# Design review: a minibinder for a Clostridium Cro/CI family regulator

The starting design was an 80-residue helical minibinder set against a largely helical patch of a Cro/CI family transcriptional regulator from Clostridium. All structures and binding outcomes were computed, not measured.

Target sequence: MLKNKRLKLNLSIEELSIKLNIKEDYLRKLEDYPNTCDPDINLIIKLSKALKLNPVKVFLFFVEHIKKQDK

Starting design: SEEDAAESKDPEIRPLLAELRRHVRKMSVSELEILLRKAKNFLAFLKRIGASRSMILTTRAAVRETRKVLKRKKAAGENQ

Computed backbone of the complex, before any changes:
């Protein structure tokens, strides 16, 4: 979900990582392995603003990591 | 205006809440208590920053659903 929105906005990993003030590798992890991440509220808000997403949607996306642990 | 922000609705949130409801029903009492705490903290933060009414109501729905399932599991003797 996050990766698709970033690409739709024509943002590179580098550009978004700078906007969020996080490392590129961590941003890749947030996009590709969200079930391994527990971003804090401040990062959730920054991410929602940068991607023009509803913060509740971003919050729920990361909370869903619990269901992916069923593997 | 604030009303325009409050009327911002995202049809993707509805499916996420439905998905959350399905998974919340499968979660343990311990996991539900952690989720409830996180959702309540997020709701409190949204209220503090003056987030839109739609965001607040959706988050309140997530808190309410989590609390409802937690209460039901405790009543059924599913405590760990």
């Amino acid at each position: 979900m996050l990766k698709n929105k970033r690409l739709k906005l024509n943002l590179s990993i580098e550009e978004l990582s700078i906007k969020l003030n996080i490392k590129e590798d961590y941003l890749r992890k947030l996009e590709d392995y969200p079930n391994t991440c527990d971003p804090d509220i401040n990062l959730i808000i920054k991410l929602s603003k940068a991607l023009k997403l509803n913060p509740v949607k971003v919050f729920l996306f990361f909370v869903e990591h619990i269901k992916k642990q069923d593997k | 205006s604030e009303e325009d922000a409050a009327e911002s609705k995202d049809p993707e949130i509805r499916p996420l809440l439905a998905e959350l409801r399905r998974h919340v029903r499968k979660m343990s009492v311990s996991e539900l208590e952690i989720l409830l705490r996180k959702a309540k903290n997020f709701l409190a933060f949204l209220k503090r920053i003056g987030a839109s009414r739609s965001m607040i109501l959706t988050t309140r729905a997530a808190v309410r659903e989590t609390r409802k399932v937690l209460k039901r599991k405790k009543a059924a003797g599913e405590n760990q």

Binder helix 3 lay across a nonpolar surface, with F42 against target I41, I44, P55, V56 and F59, and F45 against target I41 and I45. From helix 4, M55 and T58 met target V56. Salt bridges linked binder K38 to target D38, and binder D10 and E12 to target K57.

Each step modified the baseline, meaning the best design up to that point. Residues belong to the binder unless labelled as the target's.

## Helices 2 and 3 and the loop before them

Step 1 made E19L+L20Q+L35E+N41T. L35 had rested on target V63, while E19, L20 and N41 only grazed target E64, L60 and I41, respectively. With these mutations in place, the binder was predicted to underperform the baseline. It could not be placed reliably. Polar side chains facing target L60 and V63 may have been unfavorable, although no mutation was isolated.

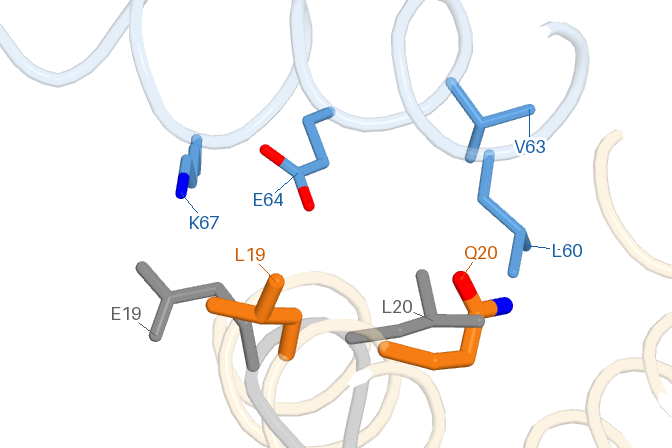
E19L and L20Q overlaid on the earlier pose near target L60, V63, E64 and K67, with old side chains gray, new ones orange and target residues blue. Throughout, dashed lines are the polar contacts of just the one model drawn; the description keeps to bonds found in a majority of the models.

Step 2 made L35A+K47E in helix 3, shortening the leucine on target V63 and reversing a charge that had no lasting target contact. Predicted affinity after the pair improved greatly, and this became the baseline. A35 only brushed target V63 and I66, but L20 gained a backbone hydrogen bond to target E64, and E31 settled against target I66. The smaller side chain may have let its neighbors seat better, though K47E could also have contributed.

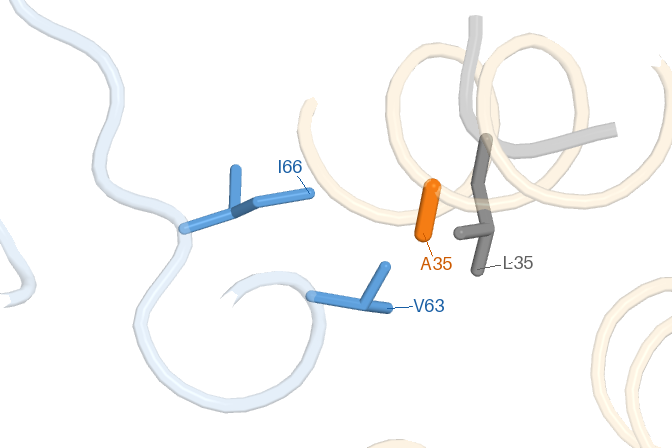
L35A beside target V63 and I66.

Step 3 made E12D+P15I. Loop residue E12 had formed a salt bridge with target K57, and P15 in helix 2 had no consistent partner. Carrying both mutations, the modelled complex appeared far less stable than the baseline, and no dependable pose emerged. Aspartate's shorter reach or a backbone change on losing proline could have been responsible.

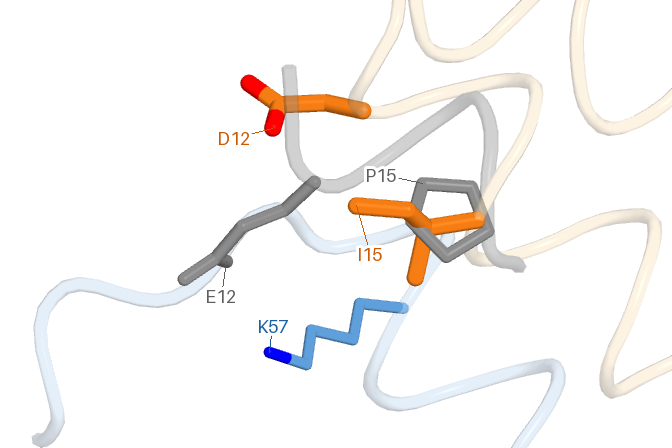
E12D and P15I overlaid on the earlier pose near target K57.

## The nonpolar center and its surroundings

Step 4 made L16Q+F42S. L16 had lain against target K57 and L60, and F42 against target I41, P55, V56 and F59. Under these mutations, computed binding was far worse, with no well-defined complex. Serine probably left the phenyl ring's space unfilled, while glutamine added polarity beside a leucine.

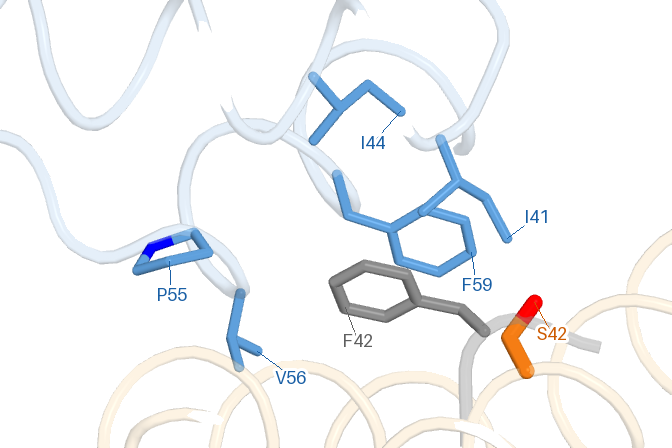
F42S overlaid on the earlier pose among target I41, I44, P55, V56 and F59.

Step 5 made I34F+F42Y, enlarging a helix 3 contact with target I66 and adding a hydroxyl to the central ring. Incorporating them was predicted to reduce affinity sharply, and the binder's position was uncertain. Burying a hydroxyl without a hydrogen-bond partner is costly, which may have applied here, but F34 could also have crowded the interface.

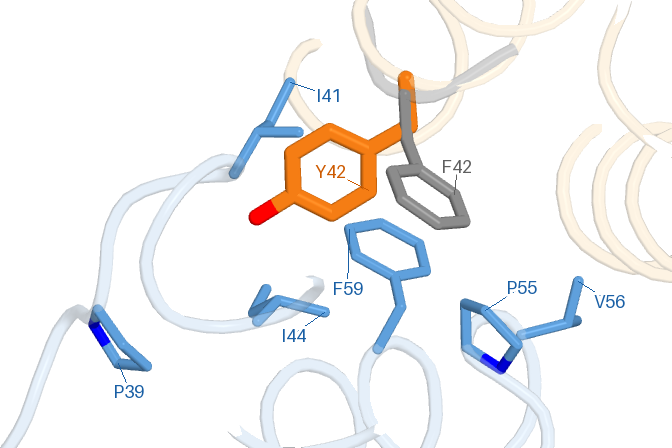
F42Y overlaid on the earlier pose near target P39, I41, I44, P55, V56 and F59.

Step 6 made D10N+L46K. D10 in the loop had lightly touched target N54, and L46 in helix 3 had skimmed target V56. The pair was flagged for a large predicted affinity loss and gave no trustworthy pose. Such light contacts explained little, though lysine may have brought a charge too near the nonpolar patch.

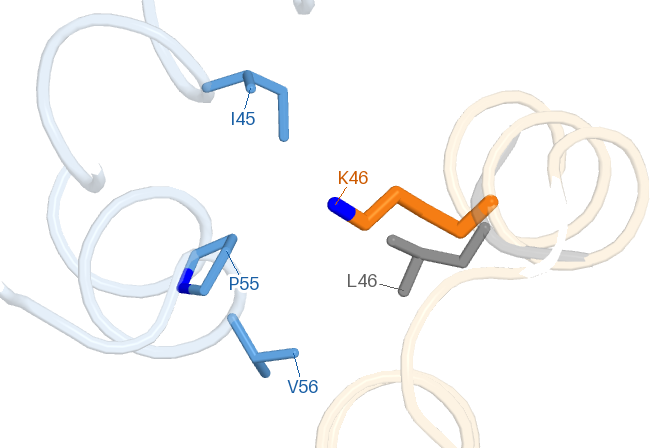
L46K overlaid on the earlier pose near target I45, P55 and V56.

Step 7 made H23Y+F42Y. H23 in helix 2 had leaned on target E64, and F42 still occupied the central patch. With both tyrosines in place, the binder was predicted to fall far below the baseline. Its placement was unresolved. The mutation shared with step 5 cast suspicion on F42Y without isolating it.

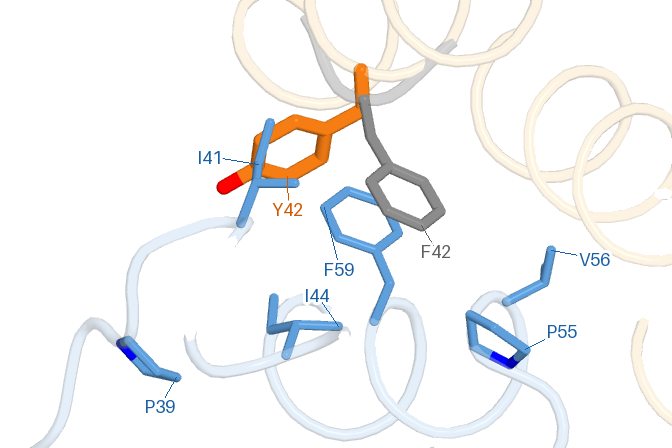
F42Y overlaid on the earlier pose, with target P39, I41, I44, P55, V56 and F59.

## The polar rim

Step 8 made I13L+E19R+S30G+A39V. I13 had contacted target N54, S30 target K68 and A39 target F59, while E19 sat near the like charge of target E64. Predicted affinity after these mutations improved, and all four entered the baseline. R19 formed a salt bridge with target E64, L13 added target V56, V39 added target V63, and G30 had no regular contact. Turning repulsion into attraction plausibly helped, as could the extra nonpolar packing, but their shares were unknown.

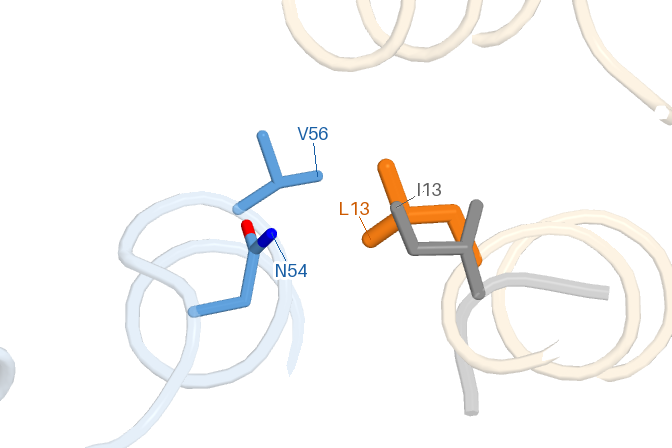
I13L beside target N54 and V56.

Step 9 made R19H+K26E+E31D+K38I. R19 had paired with target E64, and K38 with target D38 while lying along target F59 and I66. E31 had met target I66 and K67, and K26 had no stable contact. Carrying this set, the modelled complex appeared much less stable and lacked a reliable arrangement. Removing the charged partners of two target carboxylates was a likely cause.

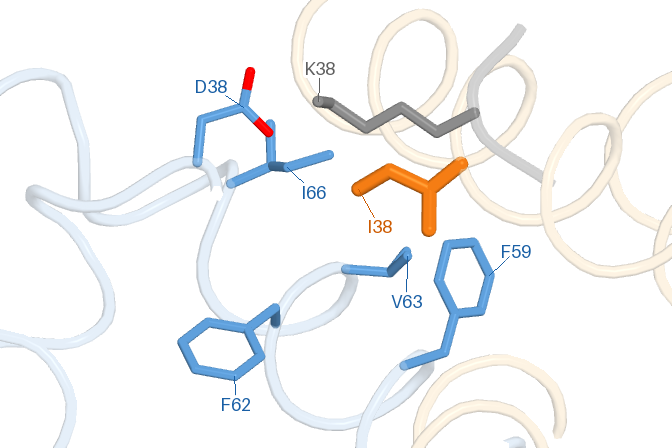
K38I overlaid on the earlier pose near target D38, F59, F62, V63 and I66.

## The helix 3 aromatics, helix 4 and the loops

Step 10 made E12V+F42L+F45M+L46F. F42 had covered the central patch and F45 target I41 and I45. E12 had only grazed target N54 and K57, and L46 target V56. Under these mutations, predicted binding was far worse, with no credible pose. Leucine and methionine kept the nonpolar character, so shape may have mattered as well.

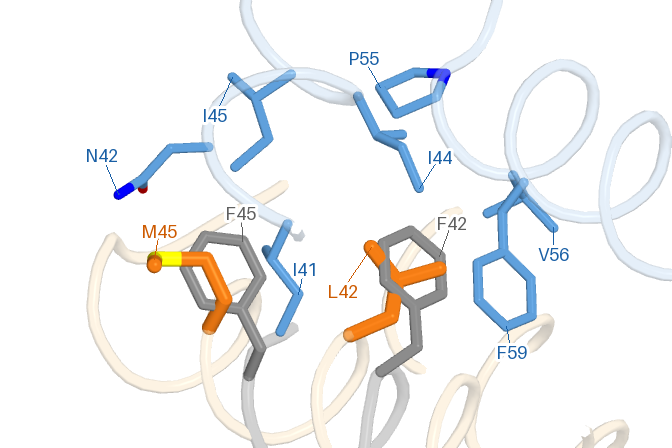
F42L and F45M near target I41, N42, I44, I45, P55, V56 and F59.

Step 11 made F42E+M55T, changing the central ring and the helix 4 methionine that lay over target N54, P55 and V56. Incorporating the pair was expected to cut affinity heavily. No clear pose resulted. Glutamate would be costly to strip of water at this nonpolar site, and threonine probably lacked methionine's reach.

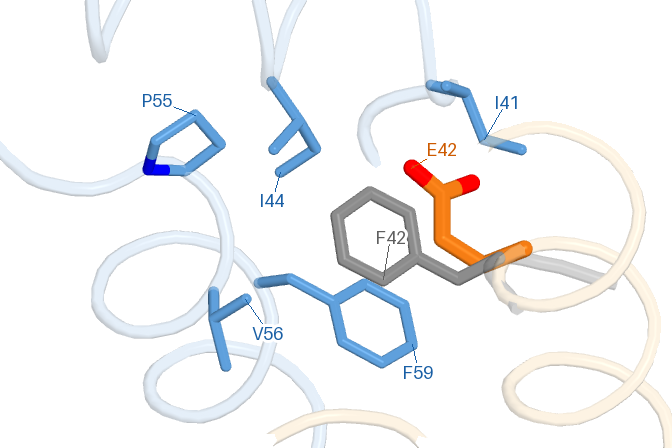
F42E overlaid on the earlier pose among target I41, I44, P55, V56 and F59.

Step 12 made E12K+F42Y. E12 had been in light contact with target N54 and K57, and F42 against target I41, P55, V56 and F59. The prediction flagged a large affinity loss and left the pose unsettled. Tyrosine was again a suspect, although K12 might also have repelled target K57.

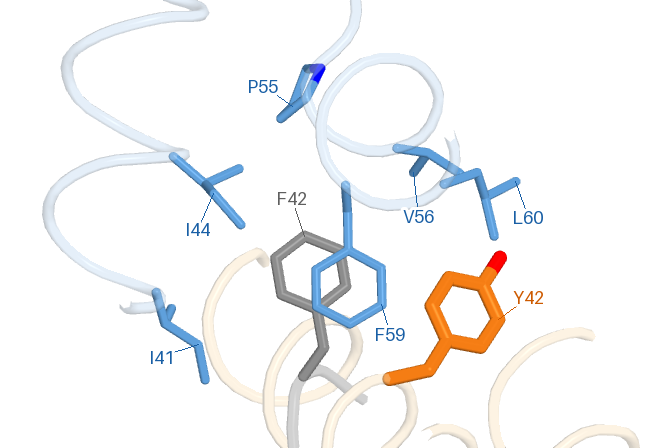
F42Y among target I41, I44, P55, V56, F59 and L60.

Step 13 made F42L+M55W at two positions that had shared target P55 and V56. With these in place, the binder was predicted to trail the baseline by a wide margin. The pose shifted: L42 met only target I45 and P55, and W55 lay on target S48, K49 and P55. L46 and T58 gained contacts, but L13 lost target N54 and V56, and E31 lost target I66. A smaller central residue beside a bulkier neighbor may have displaced the binder.

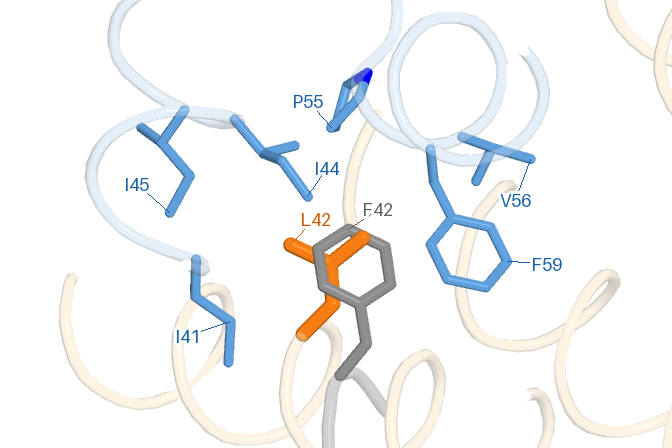
F42L among target I41, I44, I45, P55, V56 and F59.

Step 14 made L16F+E31D+F42W+F45M. L16 had touched target K57, E31 target I66 and K67, and the two phenylalanines the surface around target I41. Predicted affinity afterward was greatly reduced, with no secure placement. Tryptophan may have been too large for the central site, though the other mutations clouded that reading.

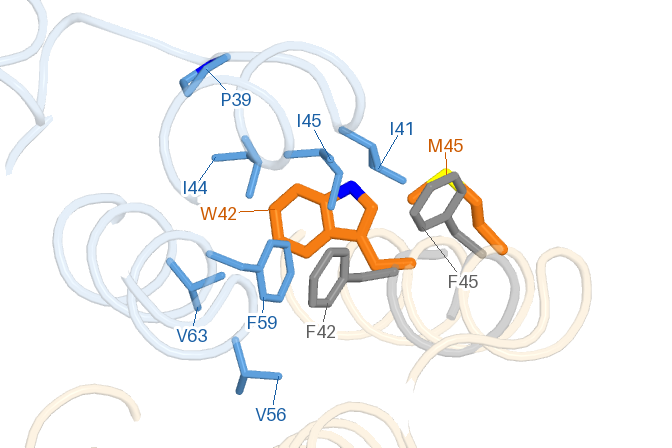
F42W and F45M overlaid on the earlier pose near target P39, I41, I44, I45, V56, F59 and V63.

Step 15 made E12D+M27D in two loops. E12 had brushed target N54 and K57, and M27 had rested on target I66. Carrying both aspartates, the modelled complex appeared far less stable, and its geometry was uncertain. D27 probably traded a nonpolar contact for an unfavorable charge near target E64.

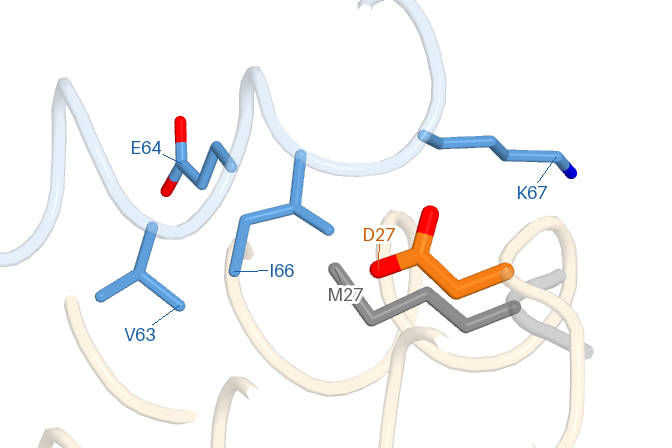
M27D overlaid on the earlier pose near target V63, E64, I66 and K67.

Step 16 made K26Q+K38N+F45I+M55N. K38 had bridged to target D38, F45 had covered target I41 and I45, M55 had spanned target N54 to V56, and K26 had no regular partner. Under this set, computed binding was far worse. N38 lost the salt bridge, the new isoleucine reached only target I41, and E31 left target I66. N55 hydrogen-bonded to target N54 but gave up target P55. The new bond apparently could not repay those losses.

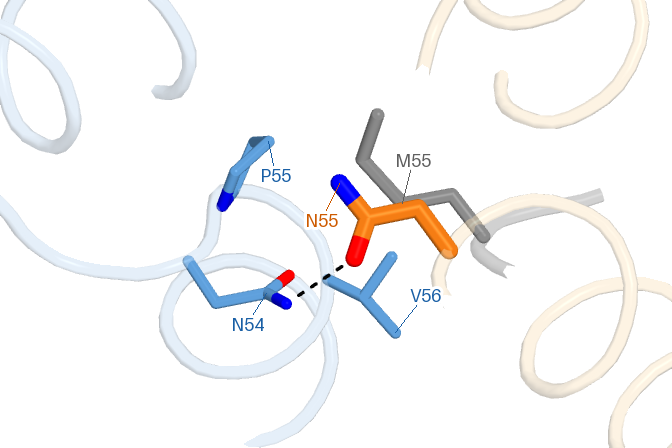
M55N beside target N54, P55 and V56.

## The face of helix 2 and the edge of the nonpolar patch

Step 17 made L16A+H23K in helix 2, where L16 had contacted target K57 and H23 target E64. Incorporating both was predicted to boost affinity, and they joined the baseline. A16 only skimmed target K57 and L60, while K23 stayed against target E64. E12 gained a hydrogen bond to the backbone of target N54, L13 reached target K57 and L20 reached target V63, although M55 lost target N54. Alanine may have let the helix settle, and lysine may have suited the nearby acid even without a salt bridge.

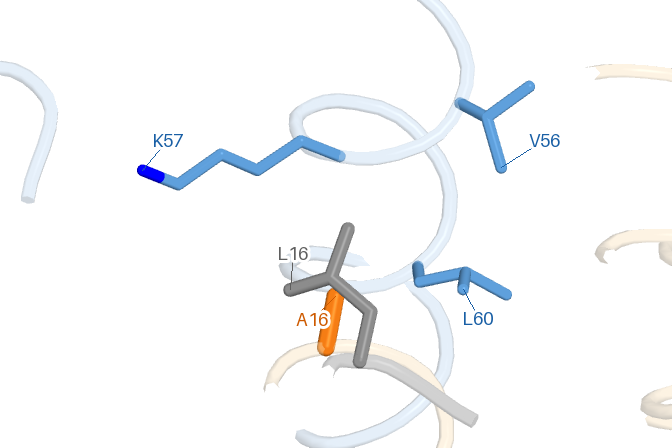
L16A near target V56, K57 and L60.

Step 18 made L17F+L20F. L17 had grazed target L60, and L20 had lain on target L60 and V63. The prediction flagged essentially no change in affinity, so the baseline kept its leucines. Both rings retained the same partners, while K38 gained a contact with target V63 and V39 lost one. This surface seemed to accept extra bulk without rewarding it.

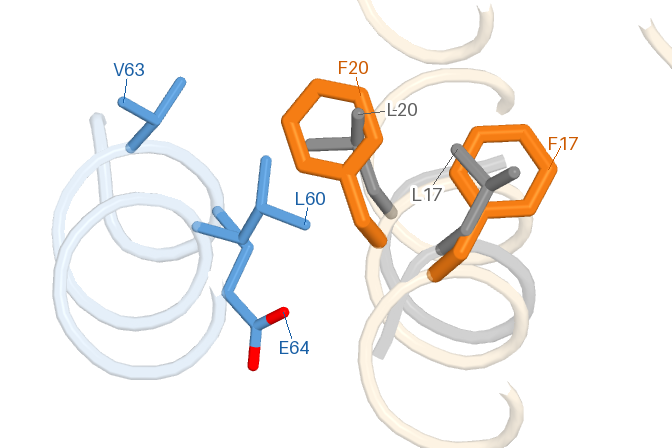
L17F and L20F near target L60, V63 and E64.

Step 19 made L17I+F45L. L17 had made only a glancing contact with target L60, whereas F45 had covered target I41 and I45. With the pair in place, the binder was predicted to underperform the baseline badly. I17 had no lasting contact, L45 reached only target I41, and F42 lost target P55, although L20 gained target E64. As in step 16, a smaller aliphatic side chain seemed unable to span both target isoleucines.

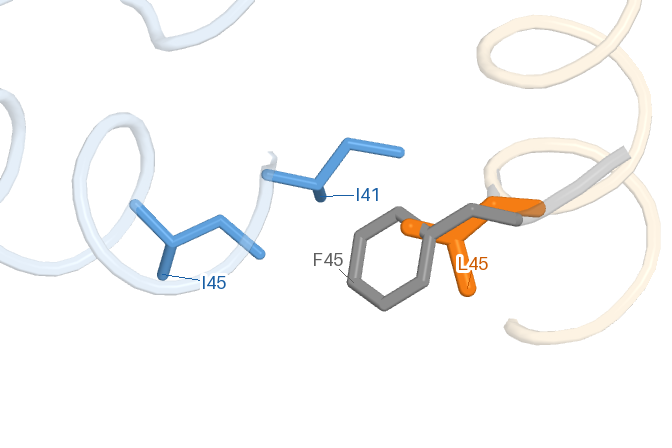
F45L beside target I41 and I45.

## The interface as a whole

The best design was the baseline from step 17, carrying I13L+L16A+E19R+H23K+S30G+L35A+A39V+K47E. Its predicted binding was far better than the start's, and its interface was modelled with confidence.

Final design: SEEDAAESKDPELRPALARLRRKVRKMSVGELEIALRKVKNFLAFLERIGASRSMILTTRAAVRETRKVLKRKKAAGENQ

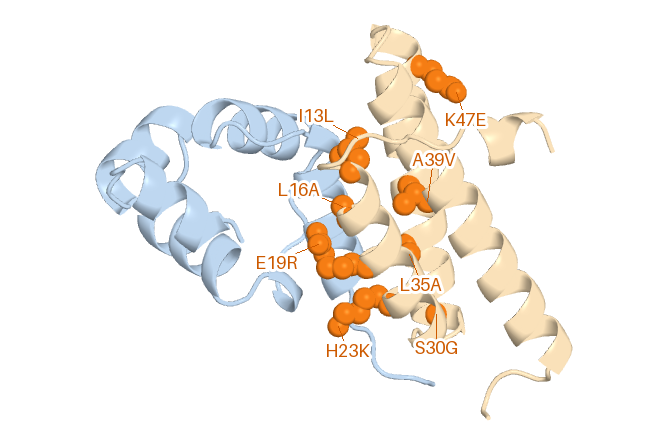
The whole final complex, with the target pale blue, the binder pale orange and side chains that differ from the start as orange spheres.

Because mutations always came in groups, preferences at single positions remained inferences. The predictions favored a nonpolar center, with phenylalanine at binder position 42 against target I41, I44, P55, V56 and F59, and another at 45 across target I41 and I45. M55, V39, L13 and L20 extended that packing. At the rim, they favored positive side chains, with K38 at target D38 and R19 and K23 at target E64. They also favored glutamates at 12 and 31 that reached the target backbone, and small residues at 16 and 35.

The predictions argued against replacing F42 or F45, since every variant that did so fared far worse, even with another nonpolar or aromatic residue. They also disfavored sets that put new charges at 27, 35 or 46, replaced M55, or removed the positive partners of target D38 and E64.